Fitting a nanobody to a thioredoxin-like domain

How can a binder cover a patch of nonpolar side chains while satisfying the polar backbone groups that lie among them? That is the problem posed by a site of loops and helices on the target, a thioredoxin-like fold domain-containing protein from the Parcubacteria group. All structures and binding effects here are predicted by computation, not measured in a laboratory.

Target sequence: MITIQFVTVPGCHECAKAKKIFEELKPQYPEMQITEIDVTSPEGMTLVQKYGIFSSPGIIVNGELFSTGALKKDEFIKKLDELRK

Starting nanobody: QVQLQESGGGLVQPGGSLRLSCAASGFTDSDYIISWVRQAPGEGREWVSYISPSRGKAYYADSVKGRFTIARDNVKNTLYLLMDSLKSDDTAVYYCARFSISPADPGSYRITLVWGQGTQVTVSS

The predicted pose of the binder on its target:
Amino acid sequence: MITIQFVTVPGCHECAKAKKIFEELKPQYPEMQITEIDVTSPEGMTLVQKYGIFSSPGIIVNGELFSTGALKKDEFIKKLDELRK
Amino acid sequence: QVQLQESGGGLVQPGGSLRLSCAASGFTDSDYIISWVRQAPGEGREWVSYISPSRGKAYYADSVKGRFTIARDNVKNTLYLLMDSLKSDDTAVYYCARFSISPADPGSYRITLVWGQGTQVTVSS
Repeated sequence: MITIQFVTVPGCHECAKAKKIFEELKPQYPEMQITEIDVTSPEGMTLVQKYGIFSSPGIIVNGELFSTGALKKDEFIKKLDELRK
Repeated sequence: QVQLQESGGGLVQPGGSLRLSCAASGFTDSDYIISWVRQAPGEGREWVSYISPSRGKAYYADSVKGRFTIARDNVKNTLYLLMDSLKSDDTAVYYCARFSISPADPGSYRITLVWGQGTQVTVSS
């Protein structure tokens, strides 16, 4: 199980790009469970505080902050492969 | 630089009422969320209420729905929390928090969370 909390801002270009990457990778990594969380929701604000998210999108993988800002697809794939071990 | 100052806390009996105020200074944009967050002794911070950007909807935690009312005075740049039917479980330090979202390169948003100093609310007989 790979749990991804995907903290987004409405209208964010990099958030939209990250979402497309998730959609592209989902058939290859069916163990991904992605929860999209609006940064302005109570859950989103809690995650911003807990993980120090300062740039959109914030991506948390299995309870560990993975990235903020533009998602690097190659780095993300490497992380998914490591978690598959 | 945005600064937030809470006031209006105090000691009240169960069933009592209080009005908290959050005075904001130093901000010049309107694209933000202002909220109330509380922290009971020995606990983490708990989300209470917020009002969305511009004149959007007010949101409340289930534990305070029907008892608390959030209001914003845009002329005075002040956020209020009207608390009715107070319970001992409402005892906490209440913080005002401003959540700002601003554009950043490339195509991302900067996320900034600013906290006030807090005001103590104690509900005890």

Residues are numbered sequentially along each chain, not by an antibody scheme. Every substitution is in the binder, and each design is built from and compared with the current lead, initially the starting nanobody.

What happens with aspartate in place of Ser108 and alanine in place of Leu113? The design is strongly disfavored by the calculation and has no reliable pose. In the lead, these CDR3 residues respectively hydrogen-bond to the backbone of target Ser56 and lie against target Gln49. Either the new charge or the lost packing could be responsible.

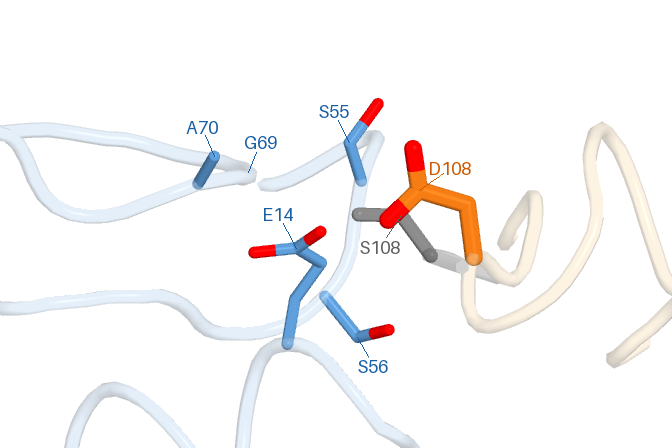
Aspartate (orange) in place of Ser108 (gray), with target Glu14, Ser55 and Ser56 in blue. Throughout, dashed lines are the polar contacts of just the one model drawn; only those that persist from model to model count as bonds in the text.

What about serine in place of Ile33, histidine in place of Gly107 and valine in place of Ile111? The calculation strongly disfavors them, finding no dependable complex. In the lead, Ile33 of CDR1 touches target Thr40, Gly107 pairs its backbone with target His13 and Glu14, and Ile111 sits among target Val39, Val48 and Phe54. With all these sites altered together, blame cannot be assigned.

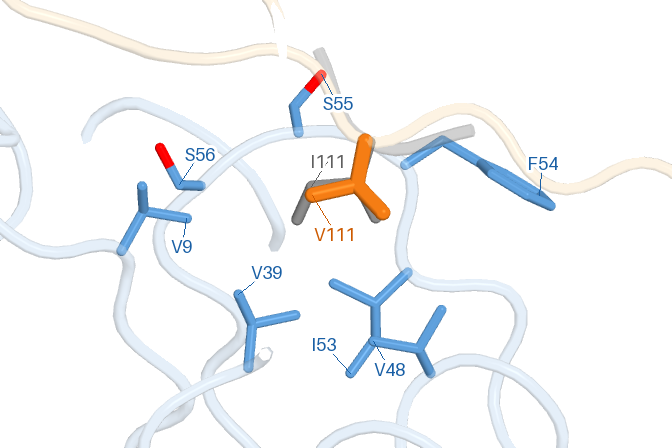
Valine in place of Ile111, with target Val39, Val48 and Phe54.

How does aspartate in place of Ser108 fare alongside alanine in place of Ile111? This pair is strongly disfavored, and its placement is uncertain. Alanine could in principle keep the backbone hydrogen bond to target Phe54, but would fill little of isoleucine's nonpolar space. The aspartate may also contribute.

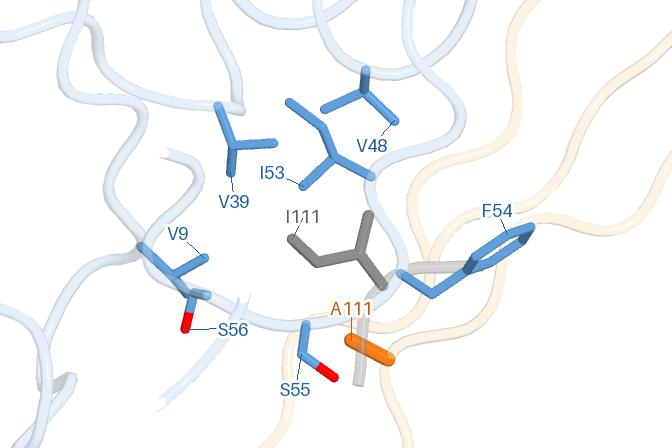
Alanine in place of Ile111, with target Val48, Phe54 and Ser55.

What follows from isoleucine in place of Lys57, methionine in place of Phe99 and leucine in place of Ile101? The design is favored by the calculation and becomes the current lead. In CDR3, Met99 still meets target Val39, Met45 and Val48, and Leu101 still meets target Val9 and Val39. Position 57, in CDR2, makes no lasting contact before or after. A better fit to the same nonpolar surface is plausible, but no substitution is tested alone.

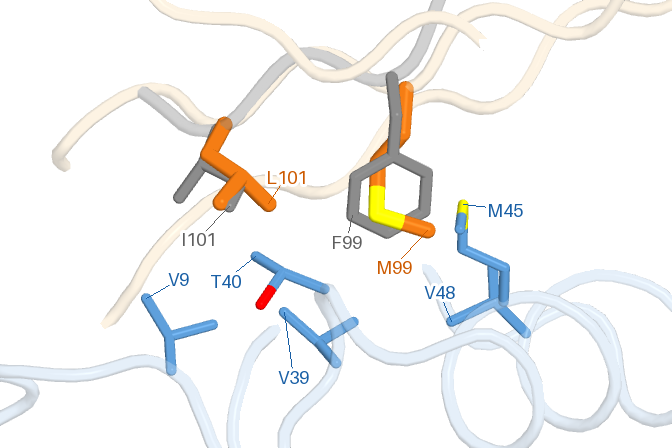
Methionine in place of Phe99 and leucine in place of Ile101, with target Val9, Val39, Met45 and Val48.

What do phenylalanine in place of Ser35 and tryptophan in place of Met99 do? They are strongly disfavored, leaving no trustworthy pose. Binder Ser35 only grazes target Met45, which binder Met99 also contacts, so two large rings may crowd this spot.

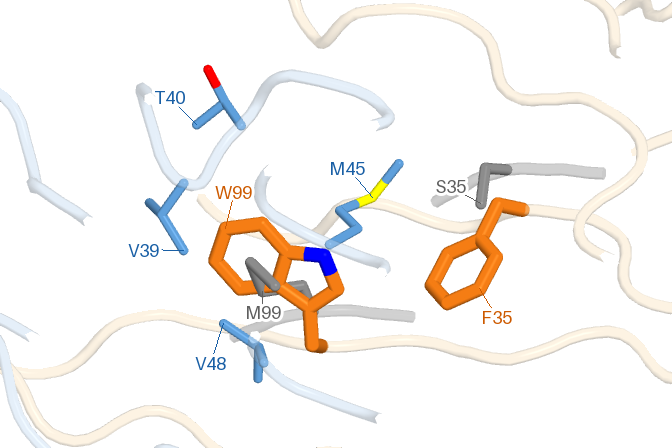
Tryptophan in place of Met99 and phenylalanine in place of Ser35, with target Val39, Met45 and Val48.

How about arginine in place of Pro103 and valine in place of Ile111? The calculation favors this design, which takes over as the current lead. Arg103 brushes target Gly11, whereas proline had no steady partner. Val111 gives up target Val39 and Ser56 but keeps Val48, Phe54, Ser55 and the backbone bond to Phe54. Elsewhere, binder Tyr50 gains a hydrogen bond to the backbone of target Thr40, and binder Met99 leaves target Val48. Neither substitution can be credited separately.

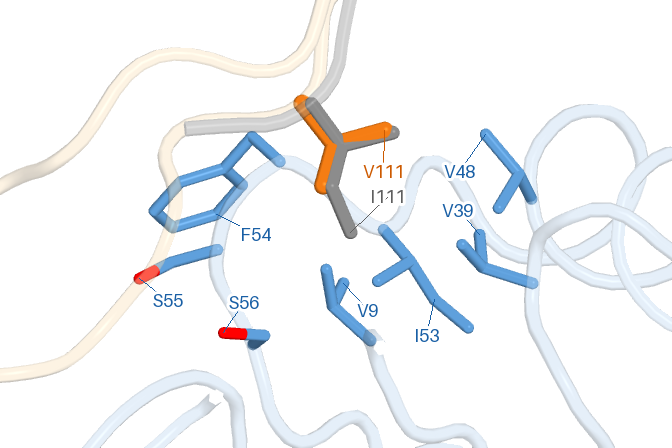
Valine in place of Ile111, with target Val39, Val48, Phe54 and Ser55.

What comes of tyrosine in place of Arg103, leucine in place of Tyr109 and aspartate in place of Leu113? The combination is strongly disfavored and cannot be placed with confidence. In the lead, Tyr109 covers target Val9 and Cys12, and Leu113 meets target Val48 and Gln49. Removing that ring or putting charge beside valine may cost more than altering the light touch on target Gly11.

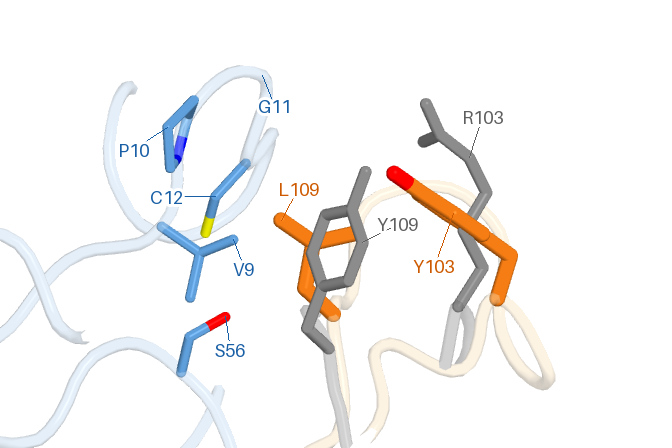
Leucine in place of Tyr109 and tyrosine in place of Arg103, with target Val9, Gly11 and Cys12.

What does glutamate in place of Val111 do alone? It is strongly disfavored by the calculation, and no reliable pose emerges. Valine lies against target Val48 and Phe54, where a carboxylate would probably shed water without finding a compensating charge.

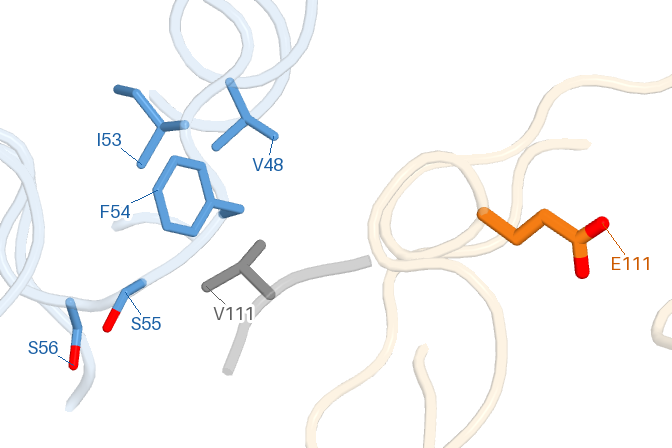
Glutamate in place of Val111, overlaid on the lead's pose, with target Val48 and Phe54.

How do threonine in place of Ser108, isoleucine in place of Val111 and isoleucine in place of Leu113 compare? Together they are disfavored. Thr108 trades the hydrogen bond to target Ser56 for packing against target Glu14, Ser56 and Gly69, while both isoleucines keep most earlier contacts. Binder Trp47 and Tyr59 lose target Met45 and Pro42 respectively, suggesting that small CDR3 changes can shift distant packing.

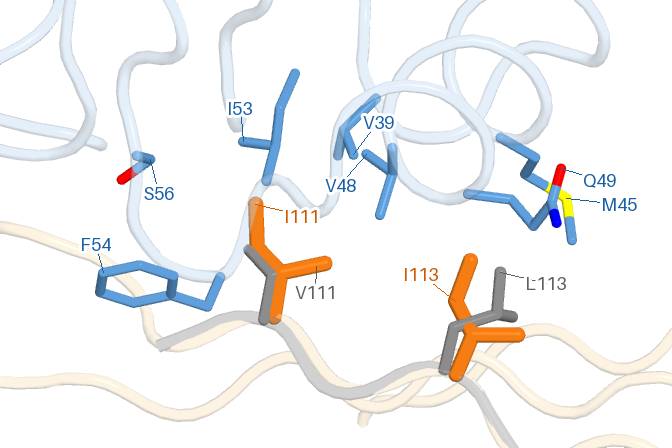
Isoleucine in place of both Val111 and Leu113, with target Val48, Gln49 and Phe54.

And threonine in place of Ser108 with valine in place of Leu113? The calculation strongly disfavors this pair. Thr108 touches target Glu14 without serine's hydrogen bond, and Val113 keeps target Val48 but misses Gln49. Binder Trp47 loses target Met45, and binder Tyr50 loses its bond to target Thr40 and its contact with Pro42, so the disturbance appears widespread.

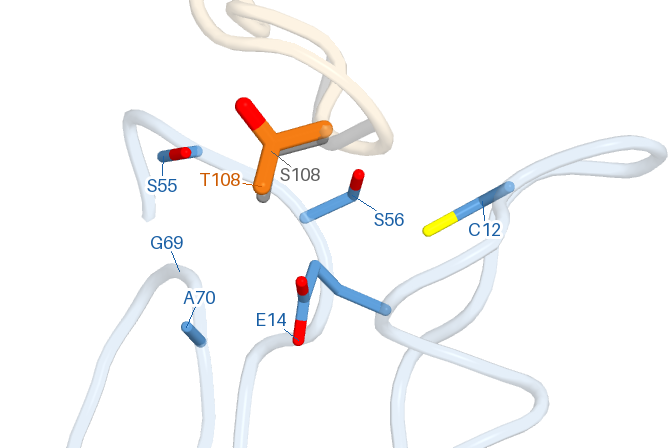
Threonine in place of Ser108, with target Glu14, Ser56 and Gly69.

What results from valine in place of Tyr50 and serine in place of Val111? The design is strongly disfavored, with no credible arrangement on the target. Valine lacks tyrosine's hydroxyl for target Thr40 and its reach toward Pro42 and Met45. Serine offers little nonpolar surface to target Val48 and Phe54. Either loss might suffice.

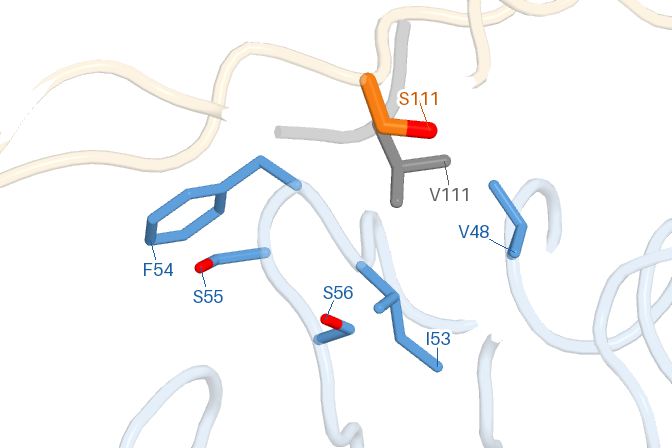
Serine in place of Val111, overlaid on the lead's pose, with target Val48 and Phe54.

What about threonine in place of Tyr109 and tyrosine in place of Leu113? These are strongly disfavored, and the pose is unresolved. Threonine may leave target Val9 and Cys12 uncovered, while the new ring may be too bulky beside target Val48 and Gln49.

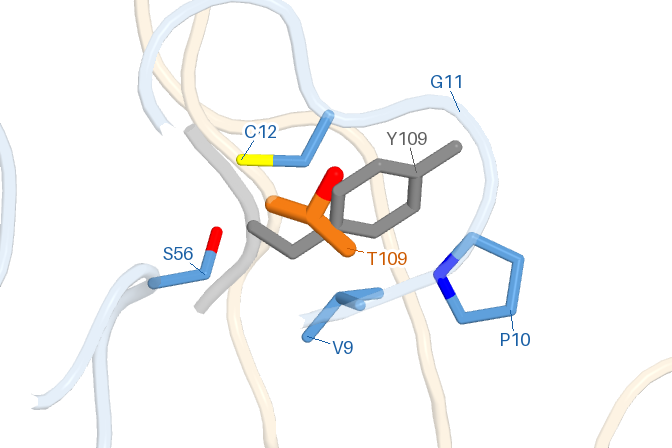
Threonine in place of Tyr109, with target Val9, Cys12 and Ser56.

How does phenylalanine in place of Met99 fare by itself? Restoring the starting residue is strongly disfavored by the calculation. The ring keeps target Val39 and Met45 and exchanges Thr40 for Val48, which hardly explains the drop. Flexible methionine may follow this surface better than a rigid ring.

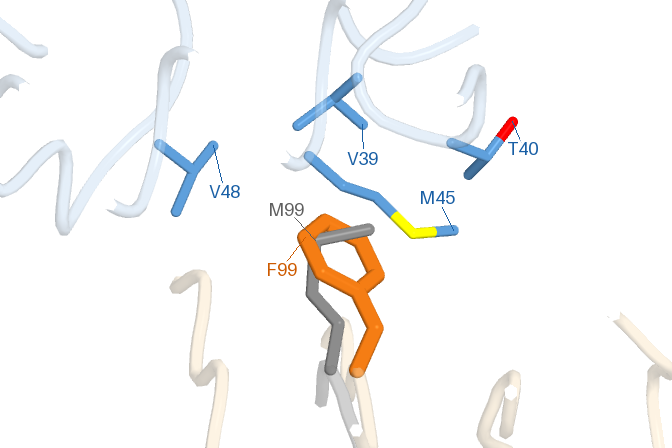
Phenylalanine in place of Met99, with target Val39, Thr40, Met45 and Val48.

What happens with phenylalanine in place of Tyr59 and aspartate in place of Leu101? The calculation strongly disfavors the design and gives no secure pose. Phenylalanine retains a ring for target Pro42, so the likelier cause, though not isolated, is charge where leucine met target Val9 and Val39.

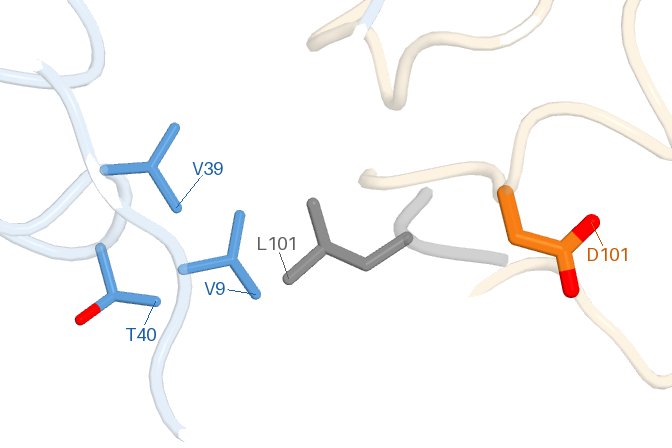
Aspartate in place of Leu101, overlaid on the lead's pose, with target Val9 and Val39.

What is the effect of methionine in place of Val111? It is strongly disfavored. Methionine keeps the backbone bond to target Phe54 and adds Val39, Ile53 and Ser56, but loses Val48, which binder Met99 now reaches. Touching more residues need not mean fitting better, and this site seems to prefer a compact side chain.

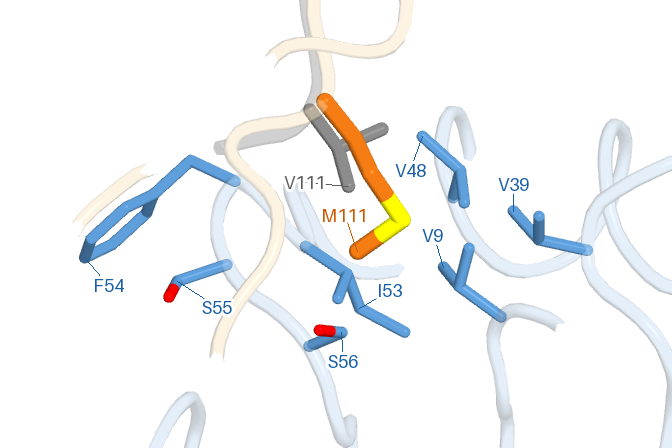
Methionine in place of Val111, with target Val39, Ile53, Phe54 and Ser56.

What does threonine in place of Ala58 do? It is favored by the calculation and is carried into the current lead. Neither residue at this CDR2 position contacts the target steadily, although binder Met99 regains target Val48. The effect may be indirect, and the contacts do not show how it arises.

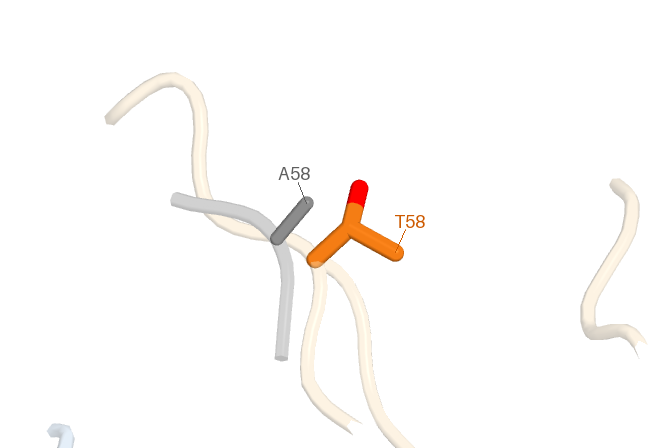
Threonine in place of Ala58, with no target residue near enough to draw.

How do histidine in place of Tyr50 and threonine in place of Gly107 fare? The pair is disfavored. His50 keeps the hydrogen bond to target Thr40 but no longer packs against it. Thr107 retains its backbone bonds and adds packing and a hydrogen bond with target Glu14, while binder Arg55 gains a bond to the backbone of target Pro10. The smaller ring or the loss of glycine's flexibility may outweigh these additions.

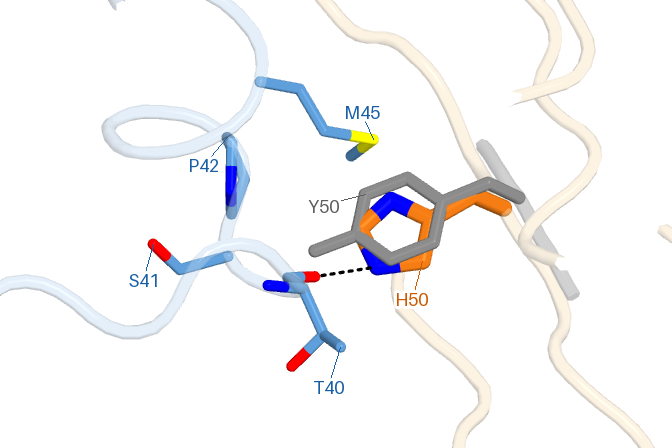
Histidine in place of Tyr50, with target Thr40, Pro42 and Met45.

What follows from glutamine in place of Ser35 and phenylalanine in place of Tyr109? The calculation strongly disfavors them. Phe109 preserves tyrosine's contacts, and Gln35 now rests against target Met45, but binder Trp47 loses that methionine and binder Ile57 loses target Thr40. Glutamine may displace the tryptophan, though a role for the missing hydroxyl cannot be excluded.

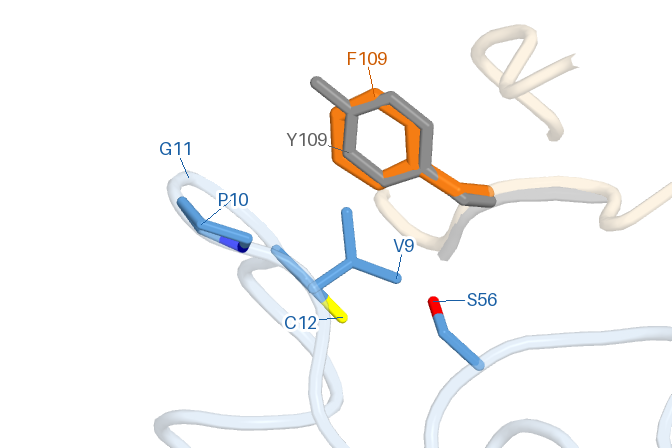
Phenylalanine in place of Tyr109, with target Val9, Cys12 and Ser56.

The best design overall carries Ile57, Thr58, Met99, Leu101, Arg103 and Val111. The calculation strongly favors it over the start and models its interface with confidence.

Final sequence: QVQLQESGGGLVQPGGSLRLSCAASGFTDSDYIISWVRQAPGEGREWVSYISPSRGITYYADSVKGRFTIARDNVKNTLYLLMDSLKSDDTAVYYCARMSLSRADPGSYRVTLVWGQGTQVTVSS

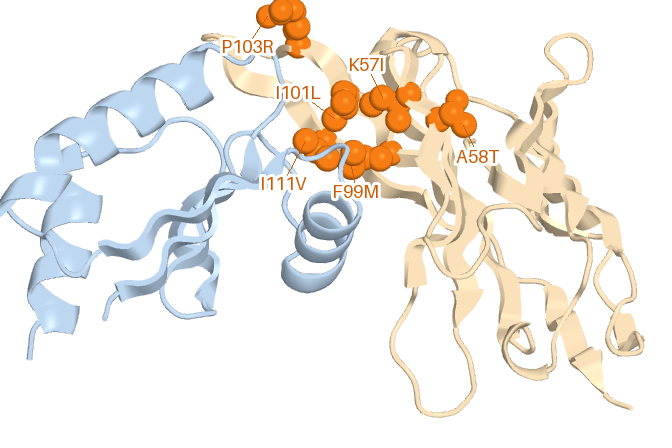
The final complex, with the target pale blue, the binder pale orange and side chains that differ from the start as orange spheres.

For this target, the predictions favor nonpolar CDR3 side chains of particular shapes: flexible Met99 against target Val39, Met45 and Val48, Leu101 against target Val9 and Val39, compact Val111 against target Val48 and Phe54, and Leu113 beside target Gln49. Binder Tyr109 covers target Val9 and Cys12, while the backbone at binder positions 107, 109 and 111 supplies hydrogen bonds. Outside that loop, the binder's aromatic Trp47, Tyr50 and Tyr59 cover the target surface around Pro42 and Met45, and Thr58 is preferred despite having no steady contact.

The predictions argue most directly against phenylalanine at binder position 99 and a long or acidic residue at 111. Less directly, because those substitutions come in combination, they favor keeping serine at 35 and 108 and avoiding negative charge at 101 and 113.